User: I have a bacterial transcriptional regulator of the HxlR family as the target, and a 63-residue minibinder as the starting design.
Target sequence: MTYDEFLQAVKTNTLPEISREHPVTQALVMLQGKWKNHILYELLCHGRMRFGEIKKLVPEITNTMLAATLRELESYGLIHRIQYNEIPPHVEYYLTDKGKDLMPVYYEIFKWAYMHLNDSHAKEPGNT
Starting binder sequence: SLEELERLYKEALSLAKTPNDKFYIRFFYHMAKFMAERSGEGDKEKIYKEASENLRNILKKLQ

A model of the two together, with the target as the first chain:
């Protein structure tokens, strides 16, 4: 569906009923979370990464939160977890194609947020 | 132009003081390059131009 088709459907009240299980609703749930965008970004930039490597690049995340977030991302099919059969064994993470395809969506969200939610600018008298 | 994007990236990153600002600067830059690599020739220039505008806005905030 193109954006113009979406707008036409809104104007004519012909959008499909949206529910908790609708793919759009599920996508919005997948995007939620303090850490997901940063973890996905680092995997996009660096390829395959071990747990400790990811932790070093994501400020303030704890081991518990990183482990939980990685399990969540894997359950959504956004990352792969691969265990190498070595001694000692080690585990690496990397983006799926589905995960890579989500990154332009995050980019559009970041652009929109920077444009409209940028209250970090000091408000000045007479600024209209 | 990729050259202008690179210049703005380096300048913005050098002025950024918080981890959050540095993350946004790196994100806009690297995502622009990622999307440009997936795009046709005409779309690459549009992507670079848009990313450069985002970095200019960040620079204004940092200064």
């Amino acid at each position: 569906m193109t954006y113009d088709e979406f707008l036409q459907a809104v104007k004519t009240n012909t959008l499909p009923e949206i529910s908790r299980e609708h793919p759009v609703t599920q996508a919005l749930v997948m995007l939620q979370g303090k850490w997901k965008n940063h973890i996905l970004y680092e995997l996009l930039c660096h390829g395959r990464m071990r747990f400790g490597e990811i932790k070093k690049l994501v400020p303030e995340i704890t081991n518990t939160m990183l482990a939980a977030t990685l399990r969540e991302l894997e359950s959504y099919g956004l990352i792969h977890r691969i265990q190498y059969n070595e001694i000692p064994p080690h585990v690496e993470y990397y983006l799926t194609d589905k995960g890579k395809d989500l990154m332009p969506v995050y980019y559009e969200i970041f652009k929109w947020a920077y444009m409209h939610l940028n209250d970090s600018h000091a408000k000045e008298p007479g600024n209209t | 132009s990729l050259e202008e994007l690179e210049r703005l990236y380096k300048e913005a990153l050098s002025l950024a003081k918080t981890p959050n600002d540095k993350f946004y600067i790196r994100f806009f830059y690297h995502m622009a390059k990622f999307m440009a690599e997936r795009s046709g020739e005409g779309d690459k220039e549009k992507i670079y131009k848009e990313a450069s505008e985002n970095l200019r806005n960040i620079l204004k905030k940092l200064q």
Where does the binder sit?

Model: On a mostly helical surface of the target. One part runs from Asn37 to Cys45, another from Lys100 to Met115, with a loop at Leu117 to Asp119 beside them. Much of it is greasy or aromatic: Tyr41, Leu44, Met103, Tyr106, Tyr107, Phe110 and Tyr114. Charges lie around it, including Lys100, Asp101 and Lys111. The binder covers this with its helix 2 (Phe23 to Arg38 at the interface) and helix 3 (from Glu50 on). Both the structures and the binding effects discussed here were computed with a model; none was measured.

User: First round: Glu50 to Ala. Should it be considered a gain-of-binding variant?

Model: Glu50, on the binder's helix 3, forms a salt bridge with target Lys111. The prediction is no, it loses binding, so the parent sequence stays as it was. Ala50 has no confidently modelled contact. The likely reason is charge: alanine has nothing to offer a lysine.

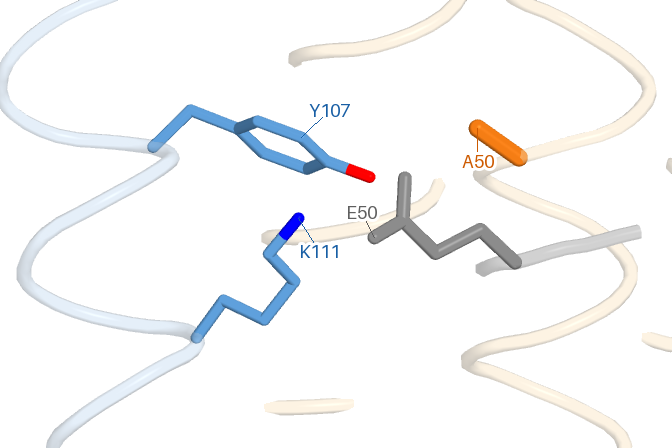
Glu50 to Ala on the binder, old side chain gray and new one orange, with target Tyr107 and Lys111 in blue. Here and below, any dashes link polar atoms that lie close in one sampled model; the description keeps to bonds found in a majority of the models.

User: Next, a double mutation on helix 2: Phe23 to Thr with Phe27 to Lys. Could I trouble you to assess whether it makes a better or a worse binder?

Model: In the parent sequence, Phe23 packs against target His38, Tyr41 and Phe110, and Phe27 against Tyr41, Tyr106, Tyr107 and Phe110. The pair is predicted to make a worse binder, and it is dropped. Neither new side chain is placed with confidence. Two aromatic rings give way to a small polar group and a charged one on a greasy surface, which probably hurts, but this round can't divide the blame.

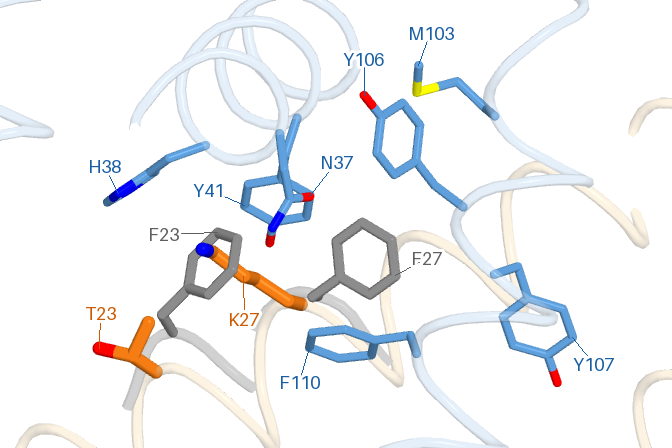
Phe23 to Thr and Phe27 to Lys on the binder, with target residues including His38, Tyr41, Tyr106 and Phe110.

User: Back to position 50, now Glu50 to Asp. What is your best estimate: does it strengthen, weaken or preserve binding?

Model: The residue being replaced is the same Glu50, with its salt bridge to target Lys111. The mutation strengthens binding, by this estimate, and Asp50 joins the parent sequence. Asp50 keeps the salt bridge and adds a hydrogen bond to target Tyr107, though it also sits near the like charge of target Glu108. Nearby, the binder's Phe34 gains target Met103 while Met31 loses Pro104. The gain may come from keeping the negative charge while adding the hydrogen bond.

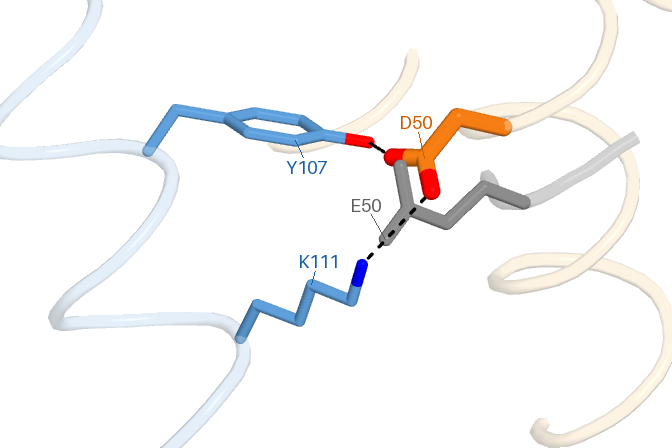
Glu50 to Asp on the binder, beside target Tyr107 and Lys111.

User: Lys61 to Glu, near the end of helix 3. Is this one a gain-of-binding variant?

Model: Lys61 only grazes target Tyr114. The answer is no: binding is predicted to be neutral, and the parent sequence keeps Lys61. Glu61 makes a hydrogen bond to target His121 instead. One modest contact seems to replace another, even with the charge reversed.

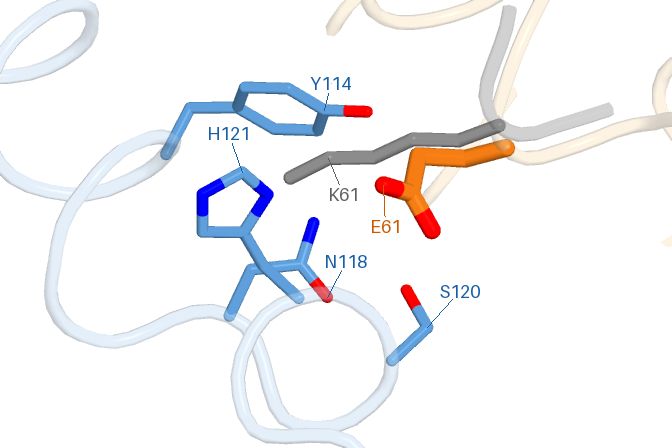
Lys61 to Glu on the binder, with target Tyr114, Asn118, Ser120 and His121.

User: Now Asn54 to Phe, also on helix 3. A better binder or a worse one?

Model: Asn54 hydrogen-bonds to target Tyr107 and packs on Lys111. The model expects a better binder, so Phe54 is carried forward. The new ring packs on target Lys111 and Tyr114, at the cost of the hydrogen bond. On helix 2, Arg26 now packs on target Tyr41 instead of bonding to it through its backbone, and Phe27 trades target Tyr107 for Asn37. A plausible reason is that a large greasy side chain suits Tyr114 better than a polar amide does.

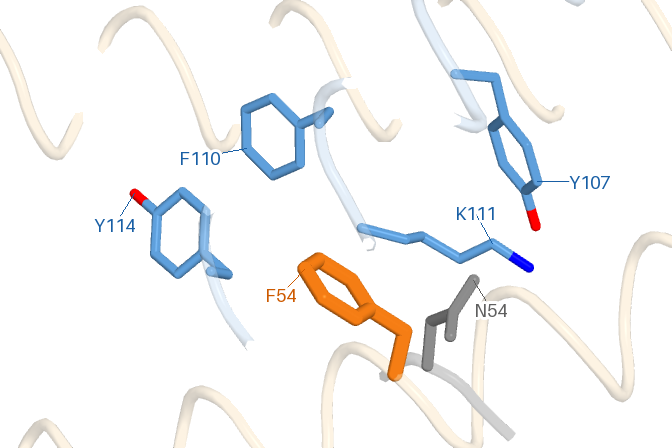
Asn54 to Phe on the binder, with target Tyr107, Phe110, Lys111 and Tyr114.

User: Met35 to Gln, on helix 2. Does it strengthen, weaken or preserve binding?

Model: Met35 packs on target Pro104 and Tyr107. The mutation weakens binding, by this estimate, and by a wide margin; Met35 stays. Gln35 still reaches Tyr107 but loses Pro104, while Arg26 and Phe27 give up their contacts with target Tyr41 and Asn37. A polar amide is probably a poor stand-in for methionine here, although the contacts alone don't account for so large a drop.

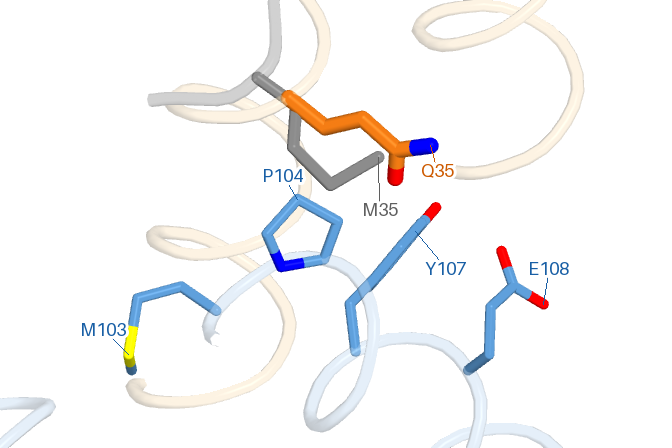
Met35 to Gln on the binder, with target Met103, Pro104, Tyr107 and Glu108.

User: Another pair: Tyr24 to Met and Lys61 to Arg. Would you count it as gain of binding?

Model: Tyr24 hydrogen-bonds to target Asn37 and packs on Phe110. Lys61 now has a hydrogen bond to the backbone of target Tyr114. The prediction is no, the pair loses binding, and the parent sequence is unchanged. Met24 has only a marginal contact with Tyr114, whereas Arg61 packs on Tyr114 and Asn118 and hydrogen-bonds to Asn118. Methionine can't replace the tyrosine's hydrogen bond, which may matter, but the two mutations came together.

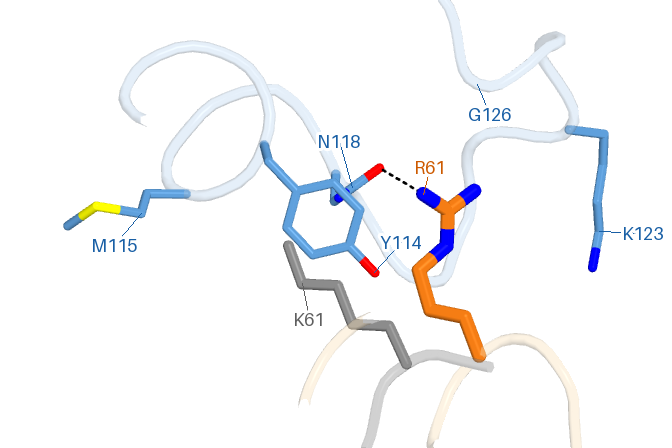
Lys61 to Arg on the binder, from the round that also has Tyr24 to Met, with target Tyr114, Met115 and Asn118.

User: And Phe28 to Tyr together with Met35 to Phe? Better or worse?

Model: Phe28 packs on target Tyr107, Phe110 and Lys111; Met35 again covers Pro104 and Tyr107. This is predicted to be a much worse binder, and neither change is kept. The model places neither new side chain with confidence, so the contacts don't explain the result. An added hydroxyl at 28 or a stiff ring at 35 could each be at fault.

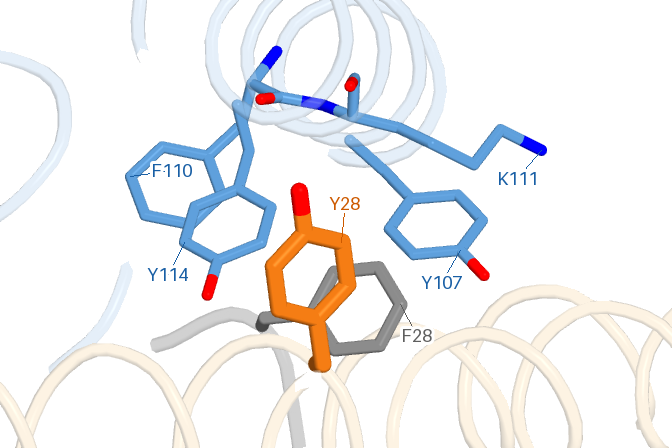
Phe28 to Tyr on the binder, from the round that also has Met35 to Phe, with target Tyr107, Phe110, Lys111 and Tyr114.

User: Lys61 to Arg again, this time alone. Your best estimate of its effect?

Model: Lys61 starts from its hydrogen bond to the backbone of target Tyr114. The swap preserves binding, by this estimate, and the parent sequence keeps its lysine. Arg61 packs on target Tyr114 and Asp119 and hydrogen-bonds to the backbone of Asn118. Both residues are long and positive, which may be why little changes. It also suggests that Tyr24 to Met caused most of the loss in the earlier pair.

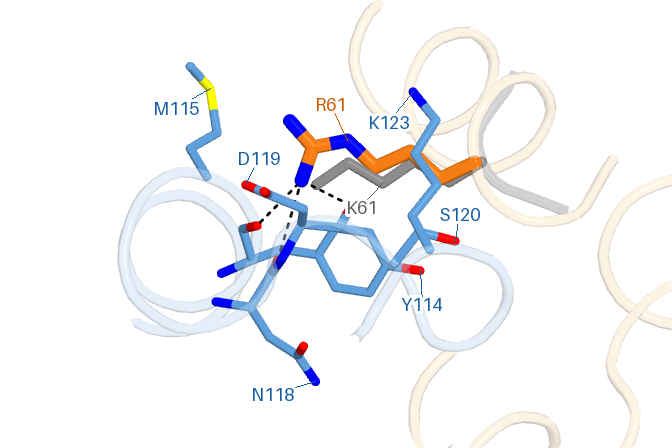
Lys61 to Arg alone on the binder, with target Tyr114, Asn118 and Asp119.

User: Position 50 once more: Asp50 to Tyr. Gain of binding?

Model: Asp50 holds the salt bridge to target Lys111 and the hydrogen bond to Tyr107. No, it is predicted to lose binding, and heavily, so Asp50 remains. Tyr50 has no confidently modelled contact. The loss of negative charge opposite Lys111 is the likeliest reason, as with alanine, and the bulk of the ring may add to it.

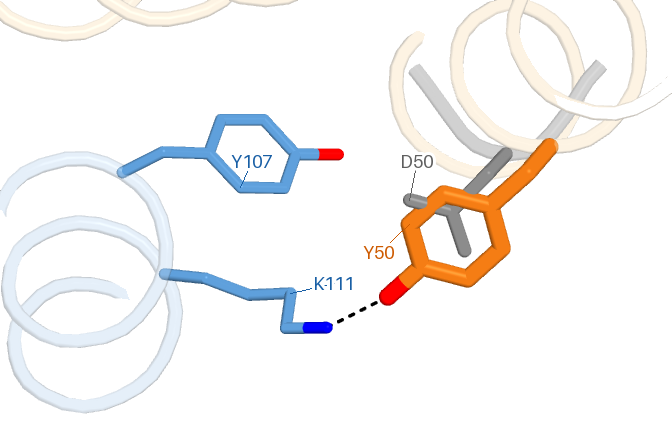
Asp50 to Tyr on the binder, with target Tyr107 and Lys111.

User: Phe23 to Lys, by itself. Does that make a better or a worse binder?

Model: Phe23 currently packs on target Asn37, His38 and Tyr41. A far worse binder, the model predicts, and Phe23 stays. Lys23 scarcely meets His38, and neighbouring Arg26, Phe27 and His30 each lose a contact with target Tyr41 or Asn37. A flexible charged chain probably can't replace a ring packed on this patch.

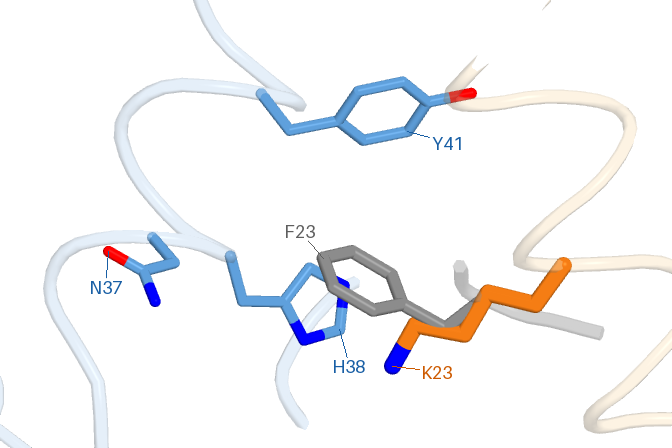
Phe23 to Lys on the binder, with target Asn37, His38 and Tyr41.

User: Met31 to Leu, in the middle of helix 2. Strengthens, weakens or preserves?

Model: Met31 packs on target Tyr106, Tyr107 and Phe110. The change strengthens binding, by this estimate, and Leu31 enters the parent sequence. Leu31 keeps all three contacts and adds target Leu44 and Met103. Its compact, branched shape may simply fill this greasy spot better.

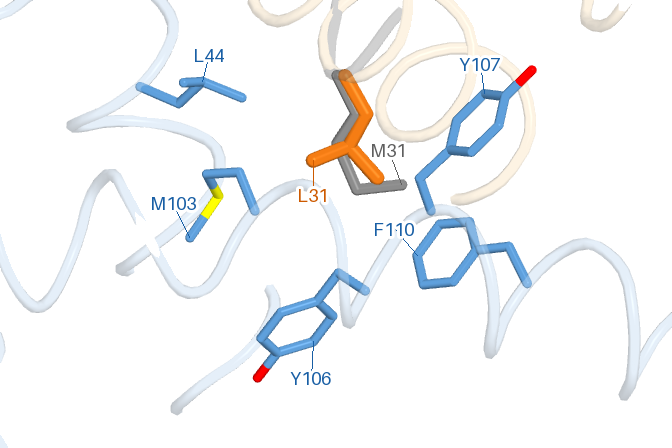
Met31 to Leu on the binder, with target Leu44, Met103, Tyr106, Tyr107 and Phe110.

User: Phe23 to Thr, now without a change at 27. Is it a gain-of-binding variant?

Model: Phe23 still covers target Asn37, His38 and Tyr41. No, a large loss of binding is predicted, and the parent sequence stands. Thr23 finds no lasting contact with the target. Tyr24 turns from target Asn37 to the backbones of Phe110 and Lys111, and Arg26 and Phe27 again lose Tyr41 and Asn37. Threonine is probably too small to fill the ring's place.

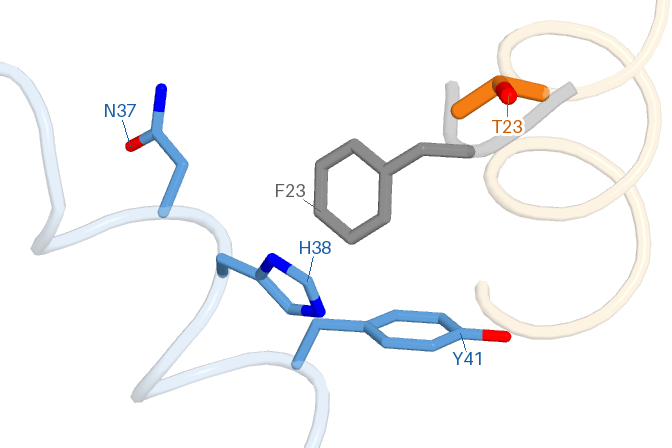
Phe23 to Thr on the binder, with target Asn37, His38 and Tyr41.

User: What about Phe23 to Asp with Leu62 to Phe? A better or a worse binder?

Model: Phe23 has the contacts just described, while Leu62 has no steady contact with the target. The pair is predicted to be a far worse binder and is set aside. Asp23 touches nothing reliably; Phe62 packs on target His121. Losing the ring at 23 is the likely cause, in line with the lysine and threonine results, though the effect of Phe62 isn't isolated.

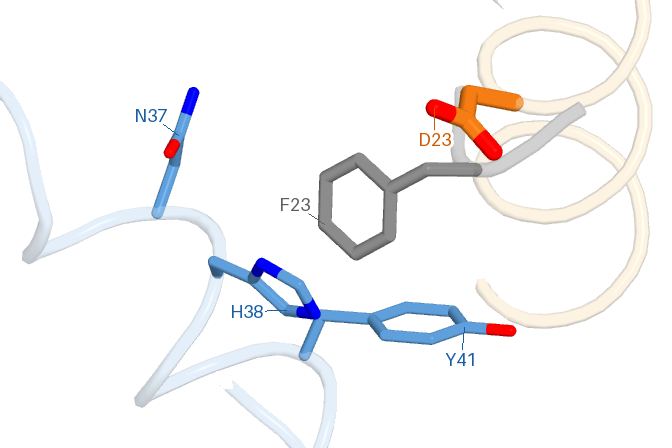
Phe23 to Asp on the binder, from the round that also has Leu62 to Phe, with target Asn37, His38 and Tyr41.

User: A pair on helix 3: Phe54 to Val and Asn57 to Glu. What is your best estimate?

Model: Phe54 packs on target Lys111 and Tyr114, and Asn57 has no steady contact. Together they strengthen binding, by this estimate, and both are carried forward. Val54 keeps both contacts and adds target Met115, which Glu57 also packs on. In exchange, Asp50 loses its hydrogen bond to target Tyr107 but keeps the salt bridge to Lys111, and Ala51 lets go of Tyr107. The smaller greasy side chain may fit more closely, but the credit can't be split between the two.

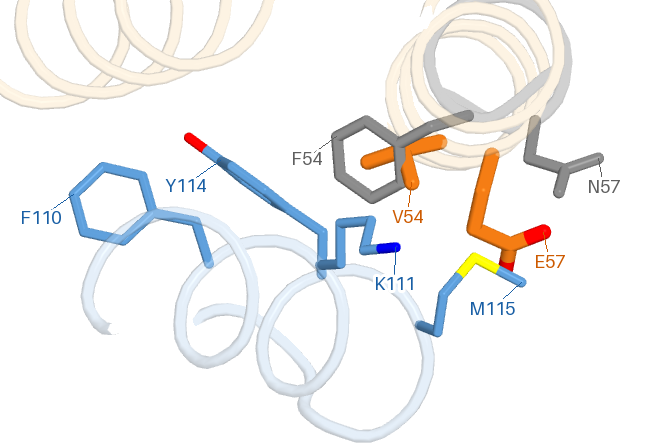
Phe54 to Val and Asn57 to Glu on the binder, with target Phe110, Lys111, Tyr114 and Met115.

User: Phe28 to Trp plus Ile47 to Asn. Gain of binding or not?

Model: Phe28 packs on target Tyr107, Phe110, Lys111 and Tyr114; Ile47 just brushes Tyr107. The prediction is no, the pair loses binding, and neither is kept. Trp28 loses Tyr114 but holds the other three, Asn47 still brushes Tyr107, and Ala32 loses its own contact there. Tryptophan may be too large for the space, but the pair leaves that open.

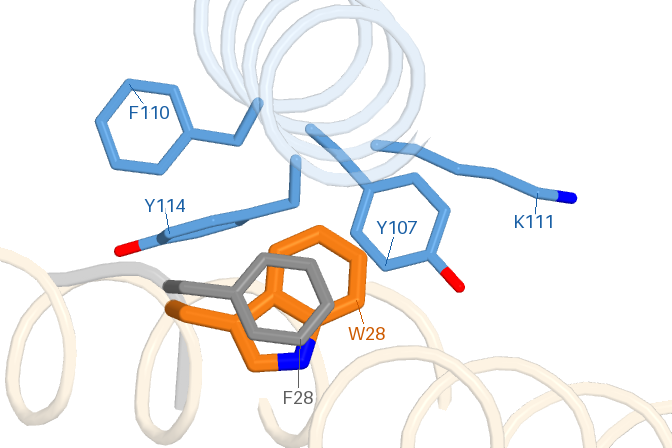
Phe28 to Trp on the binder, from the round that also has Ile47 to Asn, with target Tyr107, Phe110, Lys111 and Tyr114.

User: Arg26 to Trp. Would this binder be better or worse?

Model: Arg26 packs on target Tyr41. A much worse binder is predicted, so Arg26 stays. Trp26 actually reaches both Tyr41 and Cys45, yet Phe27 loses target Tyr106, His30 loses Cys45 and Leu31 loses Leu44. The bulky ring system probably crowds its neighbours.

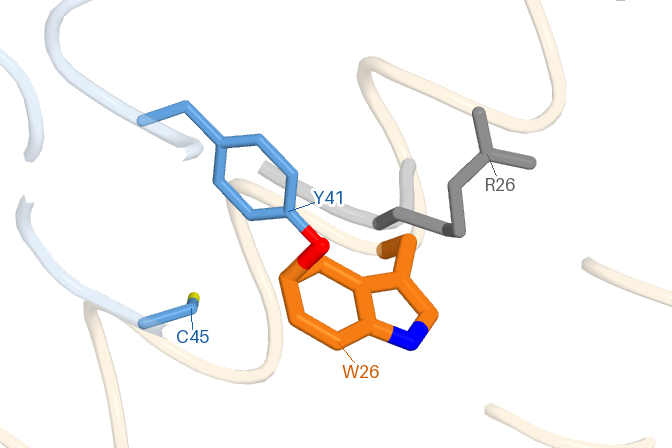
Arg26 to Trp on the binder, with target Tyr41 and Cys45.

User: And Phe27 to Arg? Does it strengthen, weaken or preserve binding?

Model: Phe27 packs on target Asn37, Tyr41, Leu44, Tyr106 and Phe110. The mutation weakens binding severely, by this estimate, and the parent sequence keeps Phe27. Arg27 hydrogen-bonds to target His38 and packs on His38, Tyr41 and Phe110, but Asn37, Leu44 and Tyr106 are lost. A positive charge likely sits poorly in such greasy surroundings.

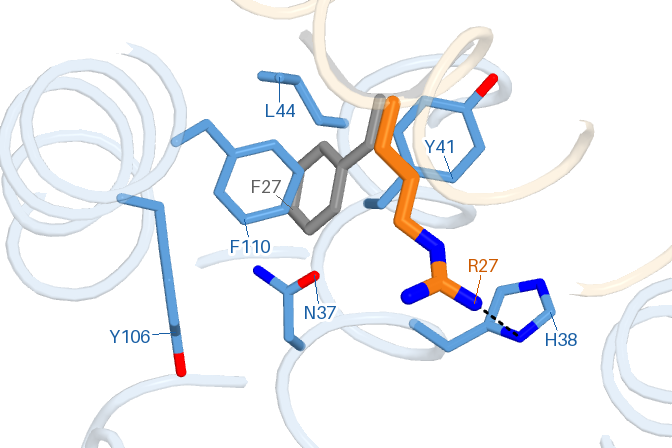
Phe27 to Arg on the binder, with target His38, Tyr41, Leu44, Tyr106 and Phe110.

User: Which sequence is the overall best, then?

Model: The parent sequence as it now stands, with four differences from the start: Met31 to Leu, Glu50 to Asp, Asn54 to Val (by way of Phe) and Asn57 to Glu. It is predicted to bind far better than the starting design.
Final binder sequence: SLEELERLYKEALSLAKTPNDKFYIRFFYHLAKFMAERSGEGDKEKIYKDASEVLREILKKLQ

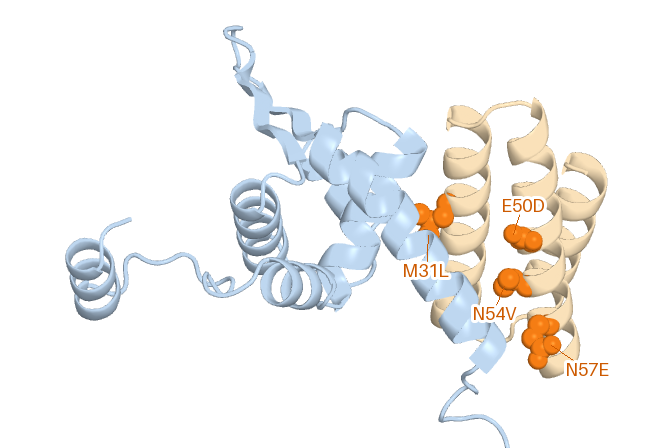
The whole final complex, target pale blue and binder pale orange, with the side chains that differ from the start as orange spheres.

User: So what does this target want from a binder?

Model: The predictions favor a greasy, aromatic helix 2 backed by a well-placed acid on helix 3. Position 23 wants phenylalanine against target Asn37, His38 and Tyr41: lysine and threonine each fail alone, and aspartate fails within a pair. Phenylalanine also suits 27, where arginine is costly. At 31, leucine is favored over methionine among target Leu44, Met103 and the nearby aromatics.

Keep methionine at 35, since glutamine there is predicted to be very costly; phenylalanine was seen only in a losing pair. Phenylalanine at 28 and tyrosine at 24 also look worth keeping, with less certainty because their replacements came in pairs. Avoid tryptophan at 26, even though it gains a contact of its own.

On helix 3, position 50 needs a negative charge facing target Lys111, and aspartate is preferred to glutamate. Position 54 favors a greasy side chain near target Tyr114; valine did well, but alongside Glu57. Position 61 is tolerant, with arginine and glutamate both neutral. Arg38, paired with target Asp101, was never varied, so its importance remains untested.